Engineer: How does a small helical binder grip a surface that mixes oily and aromatic side chains with many lysines and arginines? It has to cover the former without stranding the charges. The target is a DUF2059 domain-containing protein from Pseudomonadota.

Target sequence: MLLTTVVSTQAIYAADWDISRSHRAAIKELLKEMGTYEIISNSVEKGLIKVAKDDAKKAANMRKLVSTLNEEKLDENLIPLYAYYYTKKEAKGMTEFFRSEPGRIMMKSAREKAAGKEKVKLKLTAEQELEVRRFFNSEAGRSFSRNRKFIKQELKYRIGILTTRLMHEYIYPR

Starting binder: MIPEFIFDFFRNFFDDIDDDAIEEFEEEFGDDDDDDDDDDDDDDDDDRRRFMRRRFERFRRMKREMKELMKYQQKLFKLLMK

Analyst: Structures and outcomes here are all computed, by comparing predicted interfaces, and none is measured. The starting binder has no reliable position on the target, so it is the best design so far only by default.

Engineer: What comes of the replacements M66D/Q73M?

Analyst: The candidate scores level with the start. Both changes lie in the binder's third helix, one adding a charge and the other removing a polar amide. The placement stays uncertain, and neither is kept.

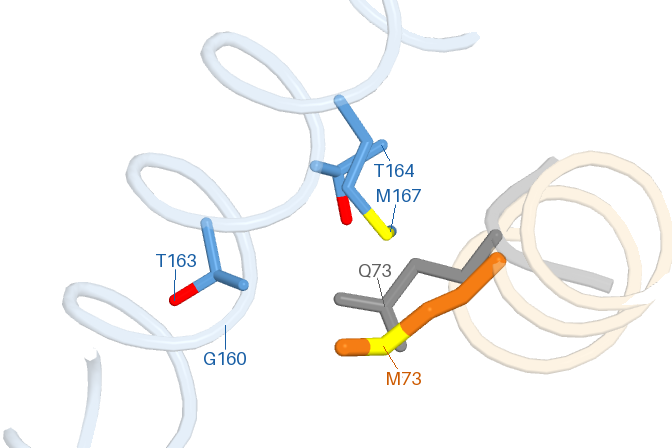
Q73M near the target's Thr164 and Met167, with the old side chain gray, the new one orange and target residues blue. Throughout, dashed lines are the polar contacts of just the one model drawn; the text goes by what most predictions agree on, which may be fewer bonds.

Engineer: And E26D/L69H/Y72W?

Analyst: That scores below the start. It shortens an acid in the second helix and puts a polar ring and a larger aromatic into the third. With no trustworthy pose, contacts cannot explain the drop.

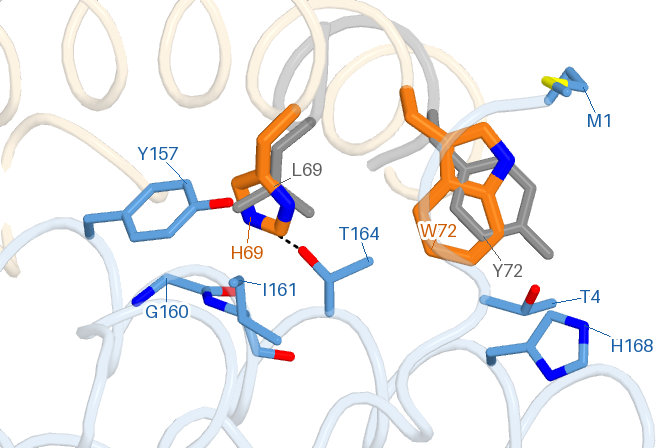
L69H/Y72W with the target's Ile161, Thr164 and His168.

Engineer: How does I22M/R54Q/Y72F fare?

Analyst: Expected affinity is about unchanged, though contacts now emerge. The binder's Met22, in the second helix, lies against the target's Met106, Phe144 and Arg148. Its Phe72 meets the target's Leu2, Val6 and Thr164, while its Gln54 only grazes the target's Tyr84. These largely oily pairings are plausible, but the start stays.

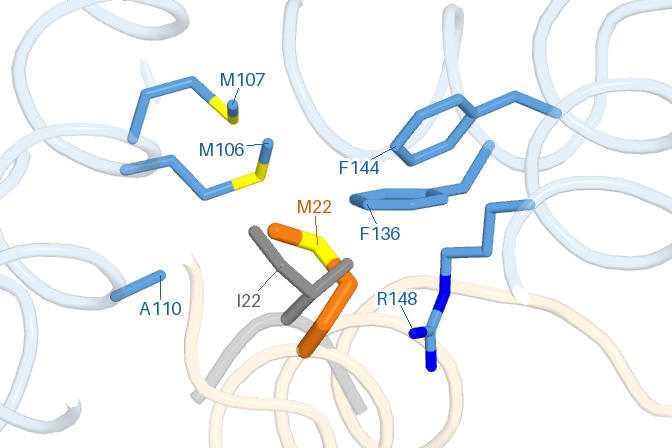
I22M with the target's Met106, Phe144 and Arg148.

Engineer: What about D19N/K78A?

Analyst: It scores much like the start. The binder gives up a negative charge in the second helix and a positive one in the third, and still finds no definite position.

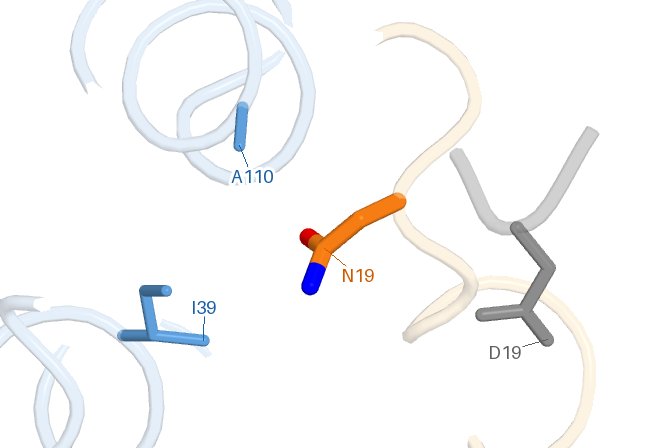
D19N near the target's Ile39 and Ala110, with the old binder laid onto the new pose.

Engineer: And F14L/M62D/E65Q/L69I?

Analyst: No real change in affinity is expected. The first helix loses an aromatic ring and the third has its charge shifted, but the pose remains unresolved and nothing carries forward.

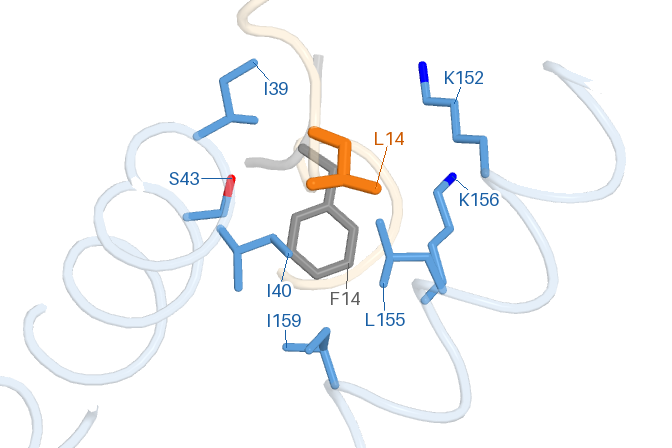
F14L with the target's Ser43, Lys152 and Lys156.

Engineer: Where does F29M/E68D/L80E land?

Analyst: Below the start. Trading the binder's Leu80, near the end of the third helix, for an acid could spoil an oily face. That is a guess, given three replacements and no dependable pose.

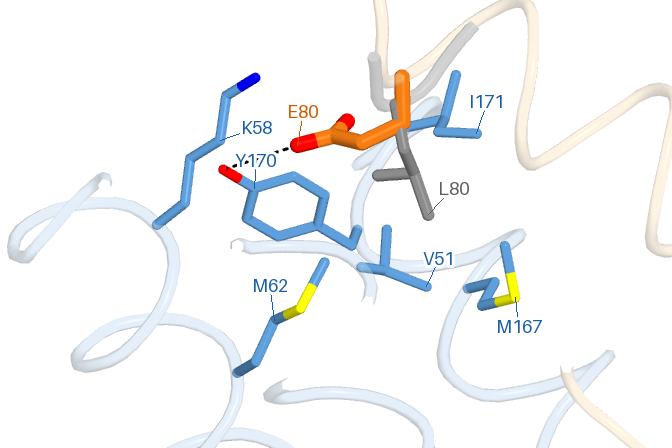
L80E with the target's Met62, Met167, Tyr170 and Ile171.

Engineer: What does F13S/I17W do?

Analyst: It scores on a par with the start. The binder's Trp17, in the loop after the first helix, rests on the target's Met34, Met107 and Ala110, while its small Ser13 just brushes the target's Ser43. Bulk gained in one place may offset bulk lost in the other. Neither is retained.

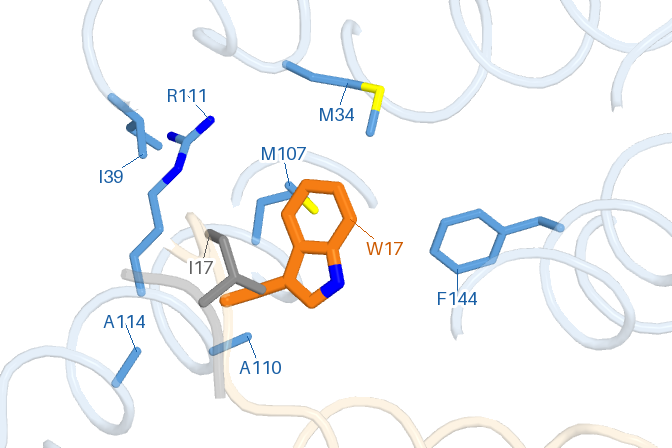
I17W with the target's Met34, Met107 and Ala110.

Engineer: And E23L/L76K?

Analyst: That is expected to reduce affinity. The second helix swaps a charge for an oily group and the third does the reverse. The pose is too uncertain to say why it loses ground, and the start stands.

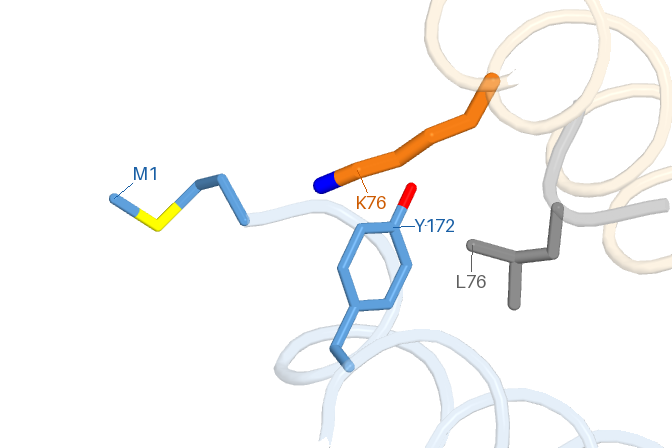
L76K near the target's Met1 and Tyr172, with the old binder laid onto the new pose.

Engineer: How about F14D/A21L/R55Y/L69V?

Analyst: This scores above the start and becomes the best design so far. All three helices now touch the target. The binder's Leu21 lies on the target's Ser109, Ala110 and Lys113, its Tyr55 on Tyr85 and Phe150, and its Val69 on Ile161 and Thr164. Its Asp14 sits at the fringe of the target's Ser43 and Lys46. Uncharged side chains on widely separated patches may settle the pose, though no single replacement can claim the gain.

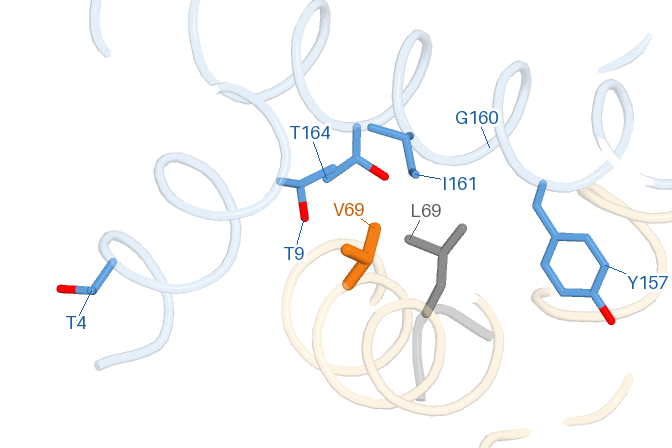
L69V with the target's Ile161 and Thr164.

Engineer: From there, what does Y55V/F56K do?

Analyst: It is expected to enhance affinity, and both replacements are kept. The binder's Val55 holds on to the target's Phe150 but loses Tyr85, and position 56 has no lasting contact before or after. The binder's Phe59 also gains the target's Phe150, although its Phe29 loses a backbone hydrogen bond to the target's Asn137. Lysine may suit an exposed spot better than phenylalanine, but the contacts give no clear explanation.

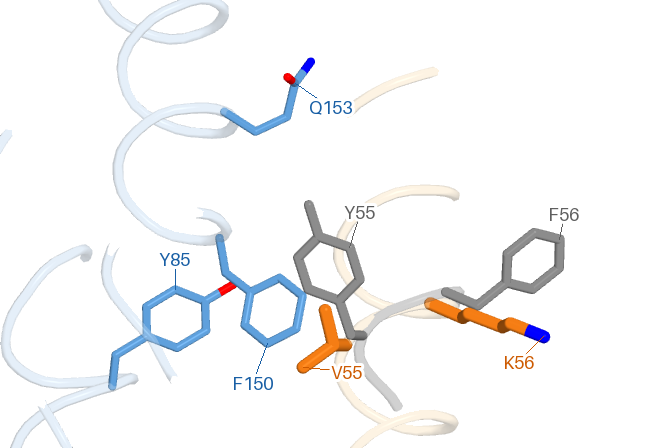
Y55V/F56K with the target's Tyr85, Phe150 and Gln153.

Engineer: And I6T/F10M/M62Y?

Analyst: It scores above the best design so far and replaces it. In the third helix, the binder's Met62 lay against the target's Glu154 and Tyr157. Tyr62 keeps those, reaches the target's Ile12 and Ile161, and hydrogen bonds to Glu154 and Arg158. A ring with a polar tip seems well suited to this mixed patch.

In the first helix, the binder's position 10 moves from the target's Lys156, Ile159 and Gly160 to Tyr157, while position 6 stays out of contact. The binder's Asp14 and Asp15 form salt bridges with the target's Lys46 and Lys152, respectively, so the gain may have several sources.

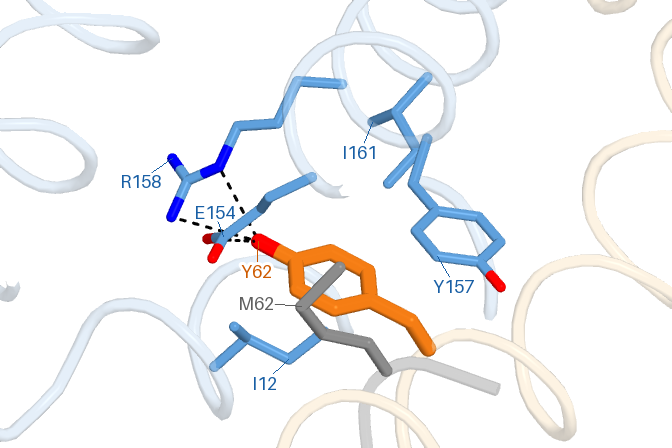
M62Y with the target's Ile12, Glu154, Tyr157, Arg158 and Ile161.

Engineer: What follows from D16A/F29Y/V55Y?

Analyst: The candidate is expected to enhance affinity, and all three carry forward. The binder's Ala16 stays on the target's Ile39 without holding a charge against it, but loses Arg111. Its Tyr29 matches the contacts of Phe29, on the target's Glu129, Val132, Arg133 and Asn137. Its restored Tyr55 adds the target's Glu154 to Phe150, which cautions against crediting valine for the earlier gain.

Elsewhere, the binder's Phe5 settles on the target's Gly47, Leu48 and Thr163, while its Asp14 loses the bridge to Lys46. Added packing may outweigh the lost contacts.

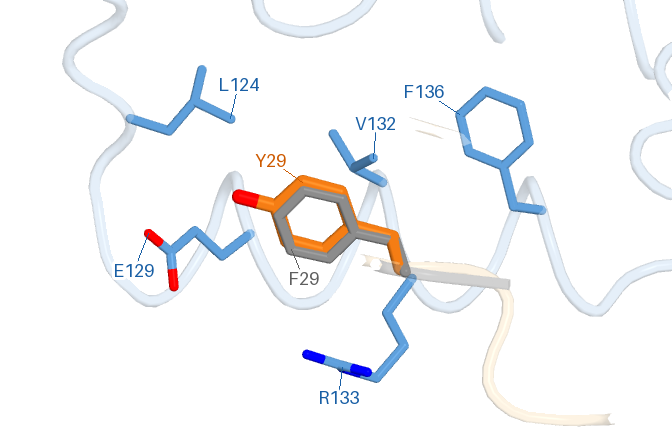
F29Y with the target's Glu129, Val132 and Arg133.

Engineer: And R58K/E65K?

Analyst: That scores above the best design so far and takes its place. In the third helix, the binder's Glu65 hardly reached the target's Thr9. Lys65 hydrogen bonds to the backbone of the target's Thr5, Val6 and Ser8 and packs against Val6, Ile12 and Ile161. Its amine can donate to backbone carbonyls, which a charged glutamate cannot.

The binder's Lys58 keeps the salt bridge to the target's Glu154 but gives up the arginine's contacts with Ile12, Tyr13, Tyr84 and Tyr85. That makes Lys65 the likelier contributor, though the pair is not separated.

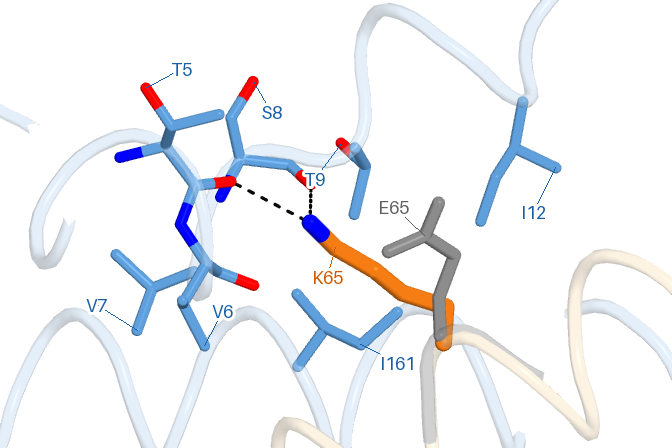
E65K with the target's Thr5, Val6, Ser8, Ile12 and Ile161.

Engineer: What comes of D36E/M66D/L79K?

Analyst: It is expected to reduce affinity sharply, and is dropped. The binder's Met66 covered the target's Tyr157 and Gly160, whereas Asp66 touches only Tyr157. Its Lys79 takes over from leucine against the target's Ile171 and also meets Tyr172. Its loop position 36 stays clear of the target, and its Phe51 and Met52 slip off the target's Phe150.

Charges on nonpolar surface probably pay for shedding water. M66D was also in a neutral candidate earlier, but that binder had no settled interface to lose.

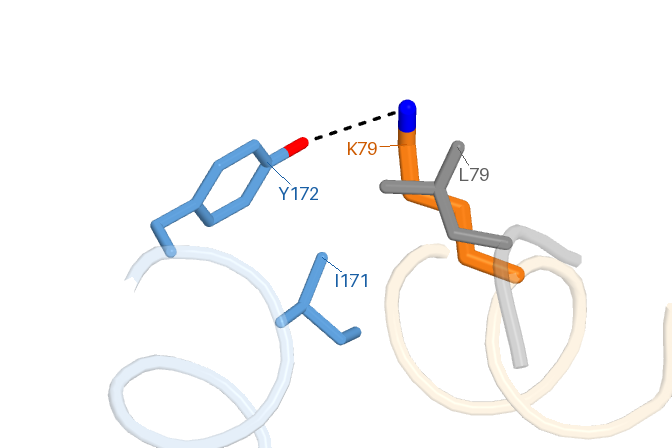
L79K with the target's Ile171 and Tyr172.

Engineer: How does I22V/R54L/Y72V fare?

Analyst: It scores far below the best design so far, and the pose becomes unreliable. The binder's Ile22 had packed on the target's Met107, Ala110, Phe144 and Arg148. Its Tyr72 had covered the target's Leu3, Val6, Val7 and His168, with a hydrogen bond to the histidine. Its Arg54 had no stable partner. Shrinking two well-surrounded side chains plausibly loosens two helices at once.

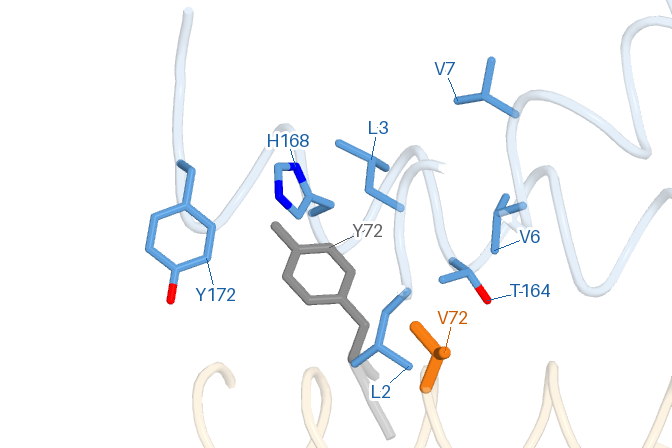
Y72V with the target's Leu3, Val6, Val7 and His168.

Engineer: And I17L/R54L/F59T?

Analyst: A large reduction in affinity is expected, so none is adopted. The binder's loop residue 17 moves from the target's Ile39 and Arg111 to Lys152 and Leu155, and its Phe5 loses its packing, suggesting that the first helix shifts. Its Thr59 hydrogen bonds to the target's Gln153 but lacks the phenylalanine's packing on Gln153 and Tyr157. Its Leu54 only skims the target's Phe150. R54L appears in both this candidate and the previous one, so it may contribute too.

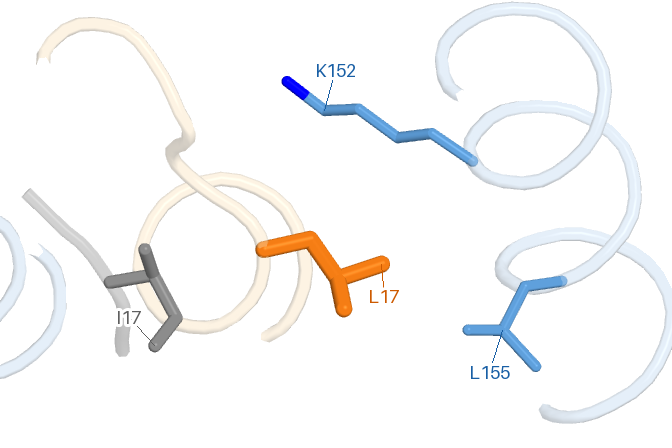
I17L with the target's Lys152 and Leu155, with the old binder laid onto the new pose.

Engineer: What about E24D/E28D/Y62F/K65N?

Analyst: It scores far below the best design so far. The binder's Phe62 still packs widely but cannot make the tyrosine's hydrogen bonds to the target's Glu154 and Arg158. Its shorter Asn65 reaches only the target's Thr9, giving up the backbone bonds, and its Lys58 loses the bridge to Glu154. The binder's acids at 24 and 28, in the second helix, lose only glancing contacts. The broken polar network is the likely cause.

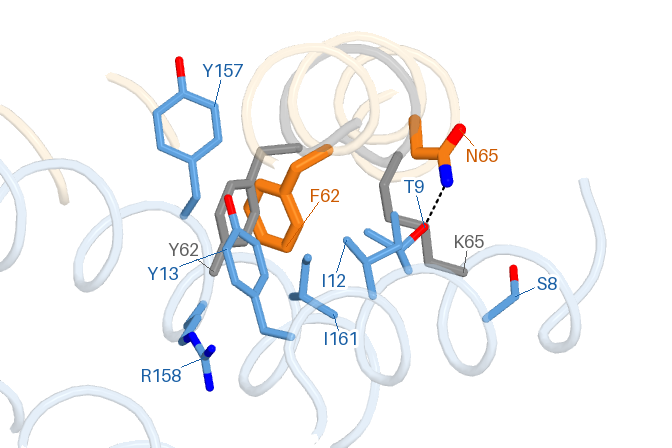
Y62F/K65N with the target's Thr9, Ile12, Tyr157 and Arg158.

Engineer: Which design is best overall, and what does this target want?

Analyst: The candidate that adds R58K/E65K. It scores far above the start and has a confidently predicted interface.

Final binder: MIPEFTFDFMRNFDDAIDDDLIEEFEEEYGDDDDDDDDDDDDDDDDDRRRFMRRYKEKFRRYKRKMKEVMKYQQKLFKLLMK

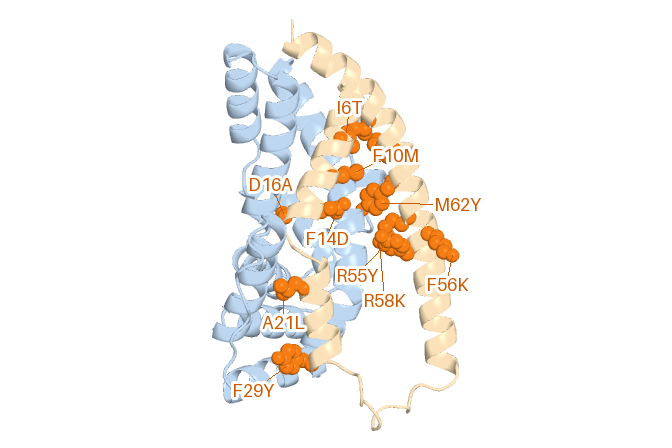
The final complex, with the target pale blue, the binder pale orange and side chains that differ from the start as orange spheres.

Analyst: The predictions favor oily and aromatic side chains along all three binder helices. In the first, Phe5, Phe9 and Phe13 cover the target's stretch from Ile39 to Val51, with the binder's Ile17 following in the loop. In the second, Leu21, Ile22, Phe25 and Tyr29 cover the surface around the target's Ala110, Val132 and Phe144. In the third, Tyr55, Phe59, Met66, Val69, Tyr72, Leu76, Leu79 and Leu80 follow the target from Phe150 to Ile171.

They also favor well-placed polar groups. The binder's Tyr62 and Lys58 pair with the target's Glu154, and its Lys65 reaches the backbone around the target's Val6. Acids at binder positions 8, 14, 18, 19, 23 and 26 meet the target's lysines and Arg148.

Since the replacements come in groups, the warnings are inferences. The predictions disfavor charges at binder positions 66 and 79, smaller side chains at 22, 59 and 72, and losing the hydroxyl at 62 along with the long amine at 65.